# A nanobody against the Kingella [ribosomal protein bS18]-alanine N-acetyltransferase

A glutamine on a strand of the Kingella [ribosomal protein bS18]-alanine N-acetyltransferase offers a binder hydrogen bonds between two hydrophobic neighbours, a valine and an isoleucine. The binder here is a nanobody (VHH) modelled against that strand. All structures and outcomes below are computed, and none has been tested in the laboratory.

Target sequence: MIQIRELLPEETAQLAQLEAKNHPSPWSEAHFKAACTSSHDTVWLLQVHQEWAAWMVWQHVCGEIELHLITTAAEHRRQGLAGRLLQALEKAACTLNAQRILLEVRASNTAAQQLYHKHGFVQIATRKNYYGGTEDAWIMEKLC

Starting nanobody: EVQLVESGGGLVQAGGSLRLSCVASGIISDDYAMAWYRQPPGNERDWVATINLERTYYADSVKGRFTVSRDNAKNTLYLQMNSLEPEDTATYYCWDYSNKIWGQGTLVTVSS

Folding the sequences together gives this model.
């Protein structure tokens, strides 16, 4: 059974530990705490039979949504869970009357780019040497 | 099945202009974006321009010189390239976000 819910503030340490195991540039506990206390940010947790399988951080400000983080735990990959989180975000965008969703993705991250293409995102910019001064970022948008 | 065919490439001197066309041989959706990419000799494929509905977006290296447009009645995507520089030398590809297909490419060579 797949459930998506908001992260509780007391759960930030546990999520940060999972994030550190599953992301090459992991968000810290402090980052998750800041997102949980911000009126503009939302932290979603996706659970599969009570296991913490995937998570997302997004922000809504002035009619725009920014996807800041999406991570799937290694043992739960290739089950479409990131896609489930994106579908939930698309529905939230409609409810909020957002004009678009923006995100940044490494130029080398072909799997994420293909996922975003499937969900209607298109490349609208390149930020040269954005990641660590050596790797370009794609800026992608989905219009709502 | 939809196929994309680019044309309009060729040899041009620096400061010159070319207009590339990308003709779709099947039905493409007016609701989805299309884009131009280019691959310089010996290098990776780089993004050039995107058209999404009425919005157009350009790589910094081509802003003010290139214009992307499309004629939906003719299923054709265009790239007008002005003030060409030797650094614009590349094989140019169109990309259809709806069908997730690339064209075969058209070579543009800009001589100094």
């Amino acid at each position: 059974m797949i459930q998506i819910r908001e992260l509780l503030p007391e759960e930030t340490a546990q999520l940060a530990q999972l994030e550190a195991k599953n992301h090459p540039s992991p968000w810290s506990e402090a980052h998750f705490k800041a997102a949980c206390t911000s009126s503009h940010d939302t932290v979603w947790l996706l659970q599969v039979h009570q296991e913490w399988a995937a998570w997302m951080v997004w922000q809504h400000v002035c009619g725009e949504i920014e996807l800041h983080l999406i991570t799937t735990a290694a043992e739960h990959r290739r089950q479409g869970l990131a896609g489930r989180l994106l579908q939930a975000l698309e529905k939230a965008a409609c409810t909020l009357n957002a004009q678009r969703i923006l995100l940044e993705v490494r130029a080398s991250n072909t799997a994420a780019q293909q996922l975003y293409h499937k969900h209607g995102f298109v490349q609208i910019a390149t930020r040269k040497n954005y990641y660590g001064g050596t790797e370009d970022a794609w800026i992608m948008e989905k219009l709502c | 099945e939809v196929q994309l065919v680019e044309s309009g490439g060729g040899l041009v001197q620096a400061g010159g202009s070319l207009r590339l066309s990308c003709v779709a041989s099947g039905i493409i959706s007016d609701d989805y974006a299309m884009a131009w990419y280019r691959q310089p000799p010996g290098n990776e494929r780089d993004w050039v321009a995107t058209i999404n509905l009425e919005r157009t977006y350009y790589a910094d290296s081509v802003k003010g010189r290139f214009t992307v447009s499309r004629d939906n009645a003719k299923n054709t995507l265009y790239l007008q390239m002005n003030s060409l520089e030797p650094e614009d030398t590349a094989t140019y590809y169109c990309w259809d976000y709806s069908n997730k297909i690339w064209g075969q490419g058209t070579l543009v060579t800009v001589s100094s």

Numbering runs sequentially along each chain and follows no antibody scheme. The glutamine is target Q123, which hydrogen-bonds to the binder's framework Y37 and, through its backbone, to binder T50 and Y97. The binder's framework W47 lies across target Q123, I124 and A125. Each mutant is made from the best design so far and compared with it, and a mutation is carried forward only if it ranks higher.

## CDR2 beside target V122

N52→S ranks far lower than the starting design. The binder's asparagine, in CDR2, rests against target V122, whereas the serine mutant has no reliably predicted binding position. Serine is still polar but may be too short to fill the same space.

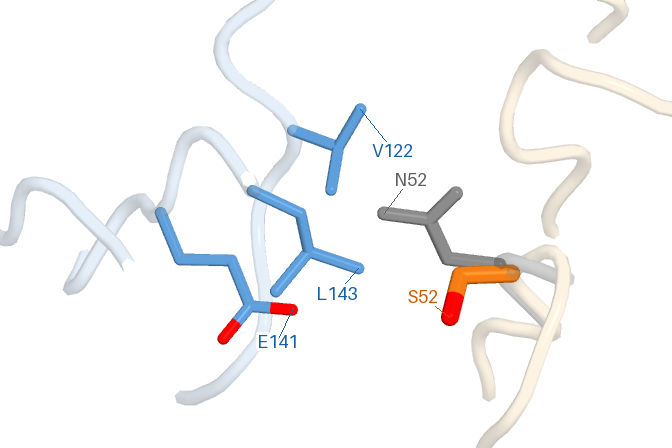
N52→S laid onto the earlier pose, with the old side chain gray, the new one orange, and target V122, E141 and L143 blue. The close-ups each come from a single predicted structure, whose polar contacts are dashed; a bond that most other predictions lack is treated as absent in the text.

N52→W is predicted to be strongly deleterious. With an indole replacing the amide beside target V122, the nanobody again cannot be placed with confidence. The ring may need more room than the site offers.

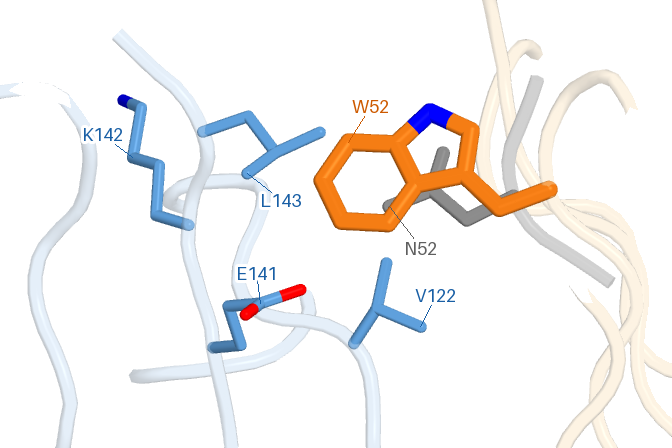
N52→W beside target V122, E141, K142 and L143.

With N52→Y, the modelled interface deteriorates, though less severely. Tyrosine can hydrogen-bond, but no dependable arrangement replaces asparagine's contact with target V122. Size and shape seem to matter along with polarity, and N52 stays.

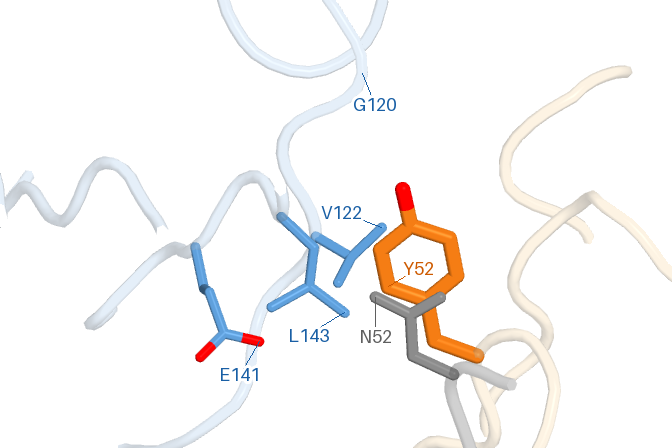
N52→Y near target G120, V122, E141 and L143.

## CDR3 along the target backbone

Y97→N ranks far higher and becomes the best design so far. The CDR3 tyrosine lies against target H117 and V122 and hydrogen-bonds to the Q123 backbone. Asparagine still touches V122 but bonds to the backbone of target F121, in the adjoining loop. Elsewhere, binder T50 gains contact with target V122, and binder W95 with target H117. A compact amide suits exposed backbone, and removing the ring may let these neighbours settle closer.

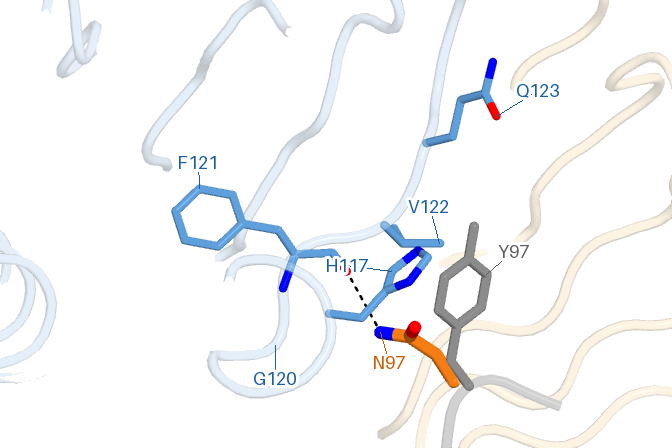
Y97→N among target H117, G120, F121, V122 and Q123.

## CDR2 across the target strands

T50→V, made with N97 in place, is predicted to be strongly deleterious. The binder's threonine touches target V122 and hydrogen-bonds to the Q123 backbone, while the valine mutant has no settled placement. Valine has nearly the same shape but no hydroxyl, which points to the hydrogen bond as the important feature.

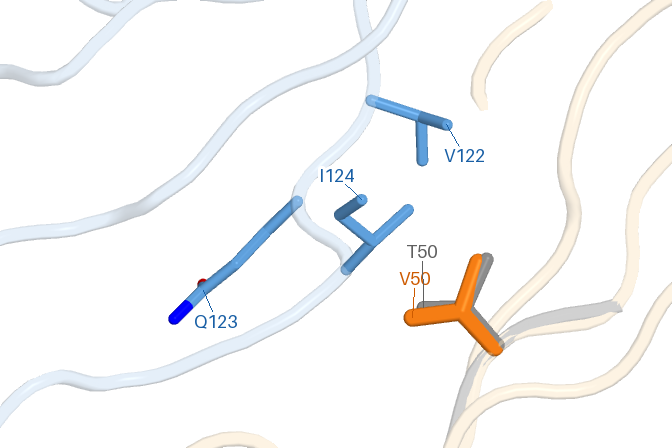
T50→V laid onto the earlier pose, beside target V122, Q123 and I124.

The modelled interface deteriorates sharply with R55→K. Although close to the positive target R100, the binder's arginine now forms a salt bridge with target E141 and leans on L143. Lysine keeps the charge but holds no consistent contact, so arginine's reach and broad guanidinium group probably matter.

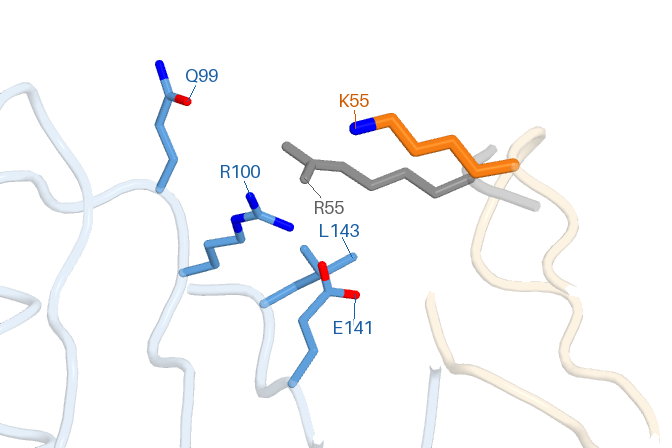
R55→K near target Q99, R100, E141 and L143.

T50→A ranks far lower. Alanine lacks threonine's hydroxyl for the target Q123 backbone and offers less surface to V122, and the predicted placement becomes uncertain. As with valine, the missing hydroxyl is a likely cause.

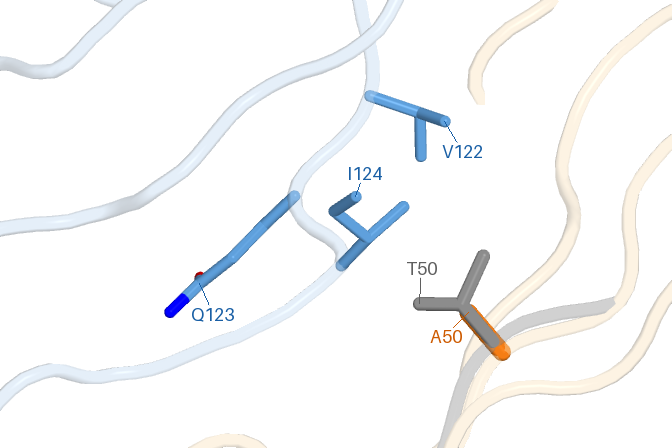
T50→A laid onto the earlier pose, with target V122, Q123 and I124.

Y57→G is predicted to be highly deleterious. The binder's tyrosine lies against target I124 and E141 and hydrogen-bonds to the latter. Glycine removes the side chain altogether, and no convincing complex emerges, plausibly because both packing and bonding are gone.

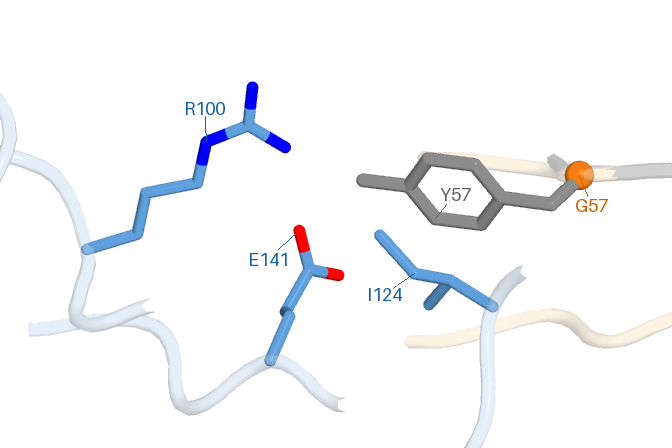
Y57→G laid onto the earlier pose, near target R100, I124 and E141.

With T56→L the modelled interface improves, and leucine joins N97 in the best design so far. Neither threonine nor leucine at this CDR2 position touches the target consistently, so the contacts do not explain the gain.

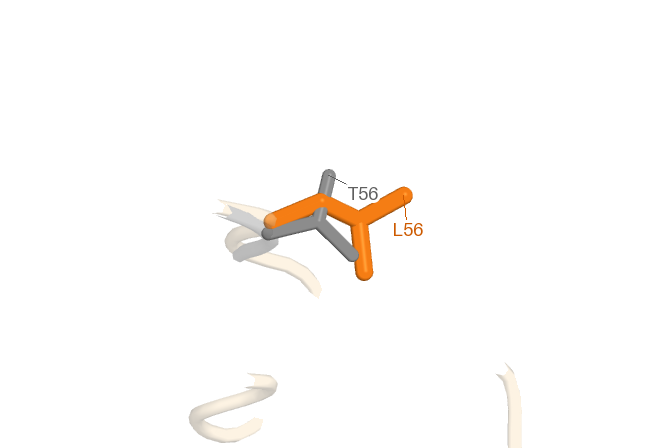
T56→L, with no target residue close enough to be drawn.

Y57→V ranks far lower than this updated design. Tyrosine's contacts with target I124 and E141 give way to an uncertain binding position. Valine is hydrophobic, but it presumably lacks the reach, and its side chain cannot hydrogen-bond to glutamate.

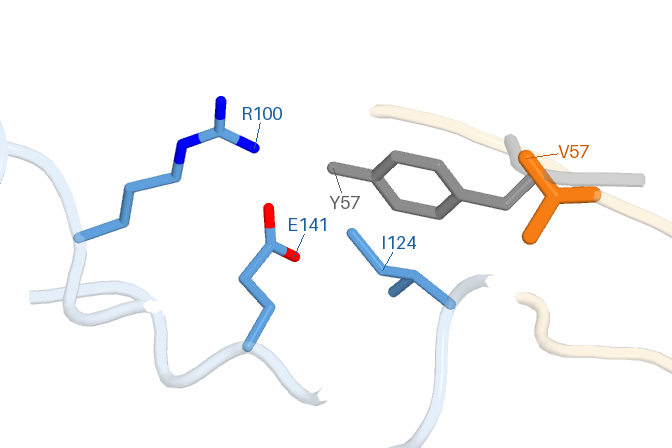
Y57→V beside target R100, I124 and E141.

Y57→N makes the modelled interface deteriorate sharply. Asparagine still touches target I124 but loses E141. The effect spreads to CDR3: binder N97 shifts its backbone hydrogen bond from target F121 to G120 and leaves V122, while binder K100 loses its bond to the target H117 backbone. Position 57 appears to need tyrosine's combination of a broad ring and a distant hydroxyl.

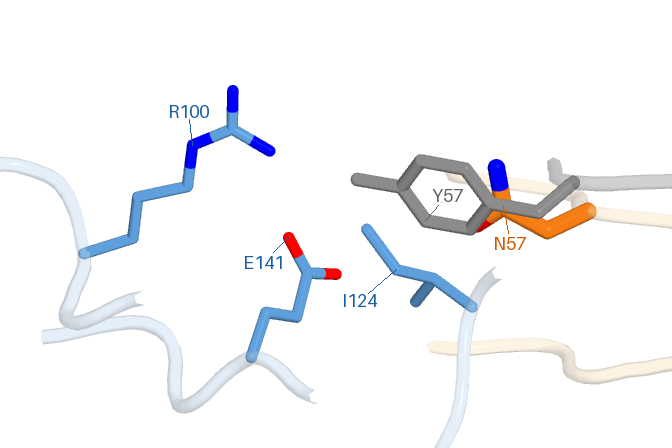
Y57→N with target R100, I124 and E141.

## CDR1 and CDR3 around target V122

A33→W is predicted to be strongly deleterious. The CDR1 alanine sits against target V122, and with tryptophan the nanobody has no trustworthy placement. Where a methyl group already reaches the target, an indole probably crowds it.

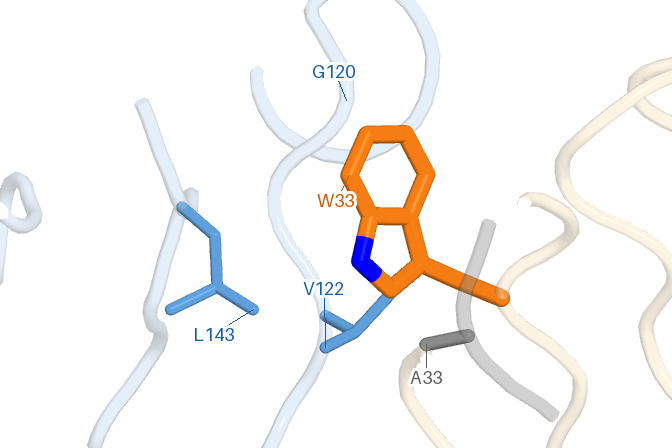
A33→W near target G120, V122 and L143.

N97→I ranks far lower. Asparagine bonds to the target F121 backbone and touches V122, whereas isoleucine only rests against G120 and F121. Binder K100 also loses its hydrogen bond and packing with target H117. Together with the tyrosine comparison, this suggests that position 97 suits a side chain both compact and polar.

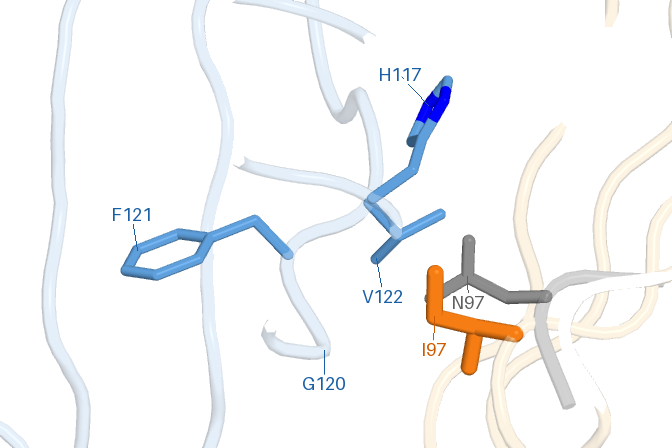
N97→I among target H117, G120, F121 and V122.

## CDR2 near target L143

The modelled interface deteriorates greatly with L53→P. The binder's leucine lies against target L143, which proline only grazes. Binder R55 loses its salt bridge to target E141 and its contact with L143, and binder N97 loses its bond to target F121. Proline's constrained backbone may reshape CDR2 and shift the whole nanobody.

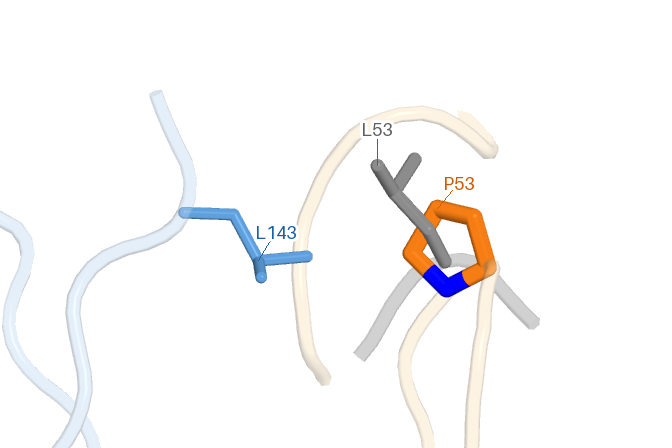
L53→P beside target L143.

N52→D ranks far lower. In the best design so far, binder N52 now hydrogen-bonds to target E141 and touches L143, but the aspartate mutant cannot be positioned reliably. Aspartate keeps the size while trading a hydrogen-bond donor for a negative charge, which the glutamate would be expected to repel.

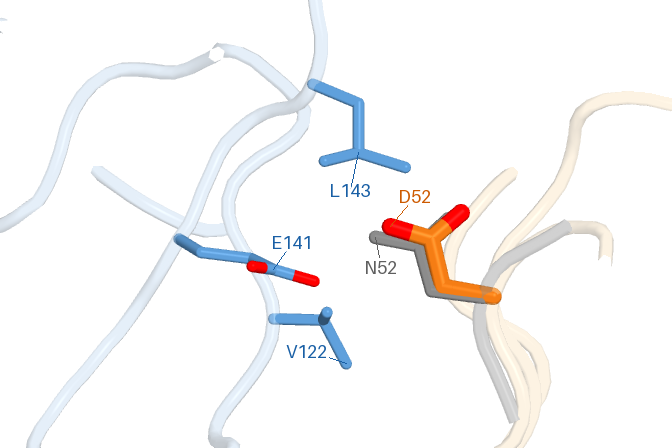
N52→D laid onto the earlier pose, near target V122, E141 and L143.

## The flanks at target H117 and E141

K100→L is predicted to be beneficial and is carried forward. The CDR3 lysine lies against H117 and K118 in a target helix and hydrogen-bonds to the H117 backbone. Leucine gives up that bond but keeps the packing. A neutral, hydrophobic side chain may cover this surface more comfortably than a positive one beside target K118.

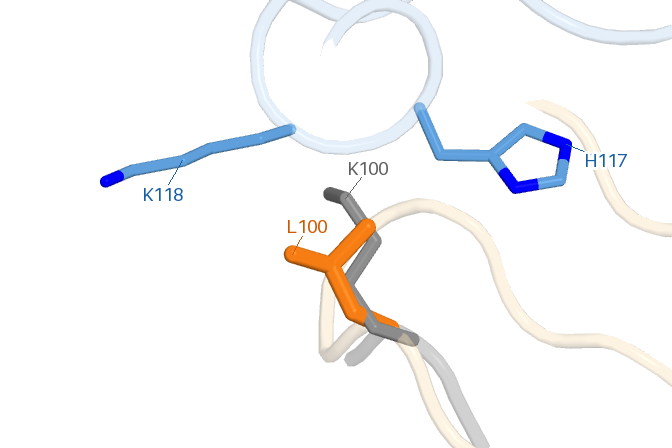
K100→L against target H117 and K118.

With N52→R, the modelled interface deteriorates sharply. Asparagine's contacts with target E141 and L143 give way to an unreliable placement. Arginine could in principle pair with the glutamate, but it is probably too large here, as the aromatic residues seem to be.

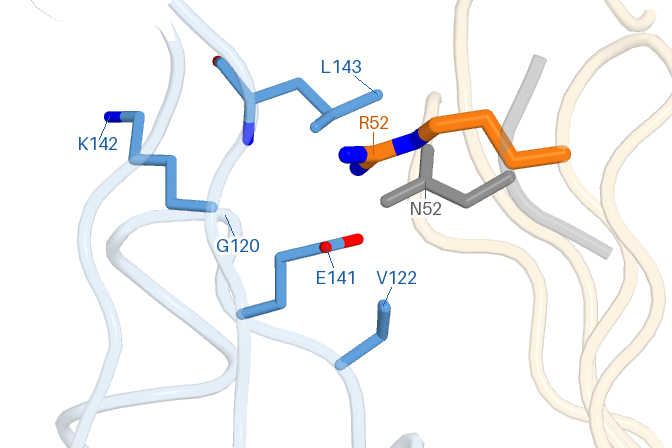
N52→R near target G120, V122, E141, K142 and L143.

## What this target wants from a binder

The best design overall carries Y97→N + T56→L + K100→L. It ranks far higher than the start, and its interface is predicted with confidence.

Its sequence: EVQLVESGGGLVQAGGSLRLSCVASGIISDDYAMAWYRQPPGNERDWVATINLERLYYADSVKGRFTVSRDNAKNTLYLQMNSLEPEDTATYYCWDNSNLIWGQGTLVTVSS

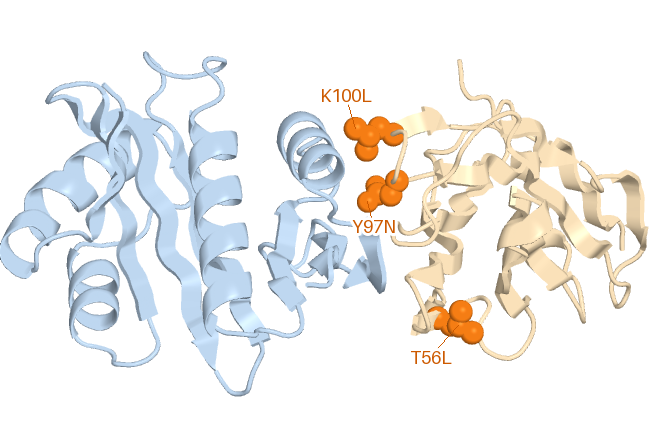
The whole final complex, with the target pale blue, the binder pale orange, and binder L56, N97 and L100 as orange spheres.

The predictions favor a binder that covers the target strand from V122 to A125 and hydrogen-bonds to exposed backbone. Binder T50 supplies a small side chain with a hydroxyl for the Q123 backbone, N97 a compact amide for the F121 backbone, and A33 a methyl group against V122. The binder's aromatics complete this surface, though no mutant tests them: Y37 meets target Q123 and W138, W47 lies along the strand, and W95 touches H117.

Around target E141 and L143, the predictions favor a neutral amide at binder position 52, leucine at 53, arginine at 55 and tyrosine at 57, whose ring also covers target I124. Leucine is preferred to lysine at binder position 100, against the helix, and to threonine at 56, for reasons the contacts leave open.

They disfavor bulk at binder positions 33 and 52, a shorter or acidic residue at 52, proline at 53, and a large or purely hydrophobic residue at 97. They also disfavor shortening Y57, and even the seemingly conservative T50→V and R55→K, which keep shape or charge but change the hydrogen-bonding group.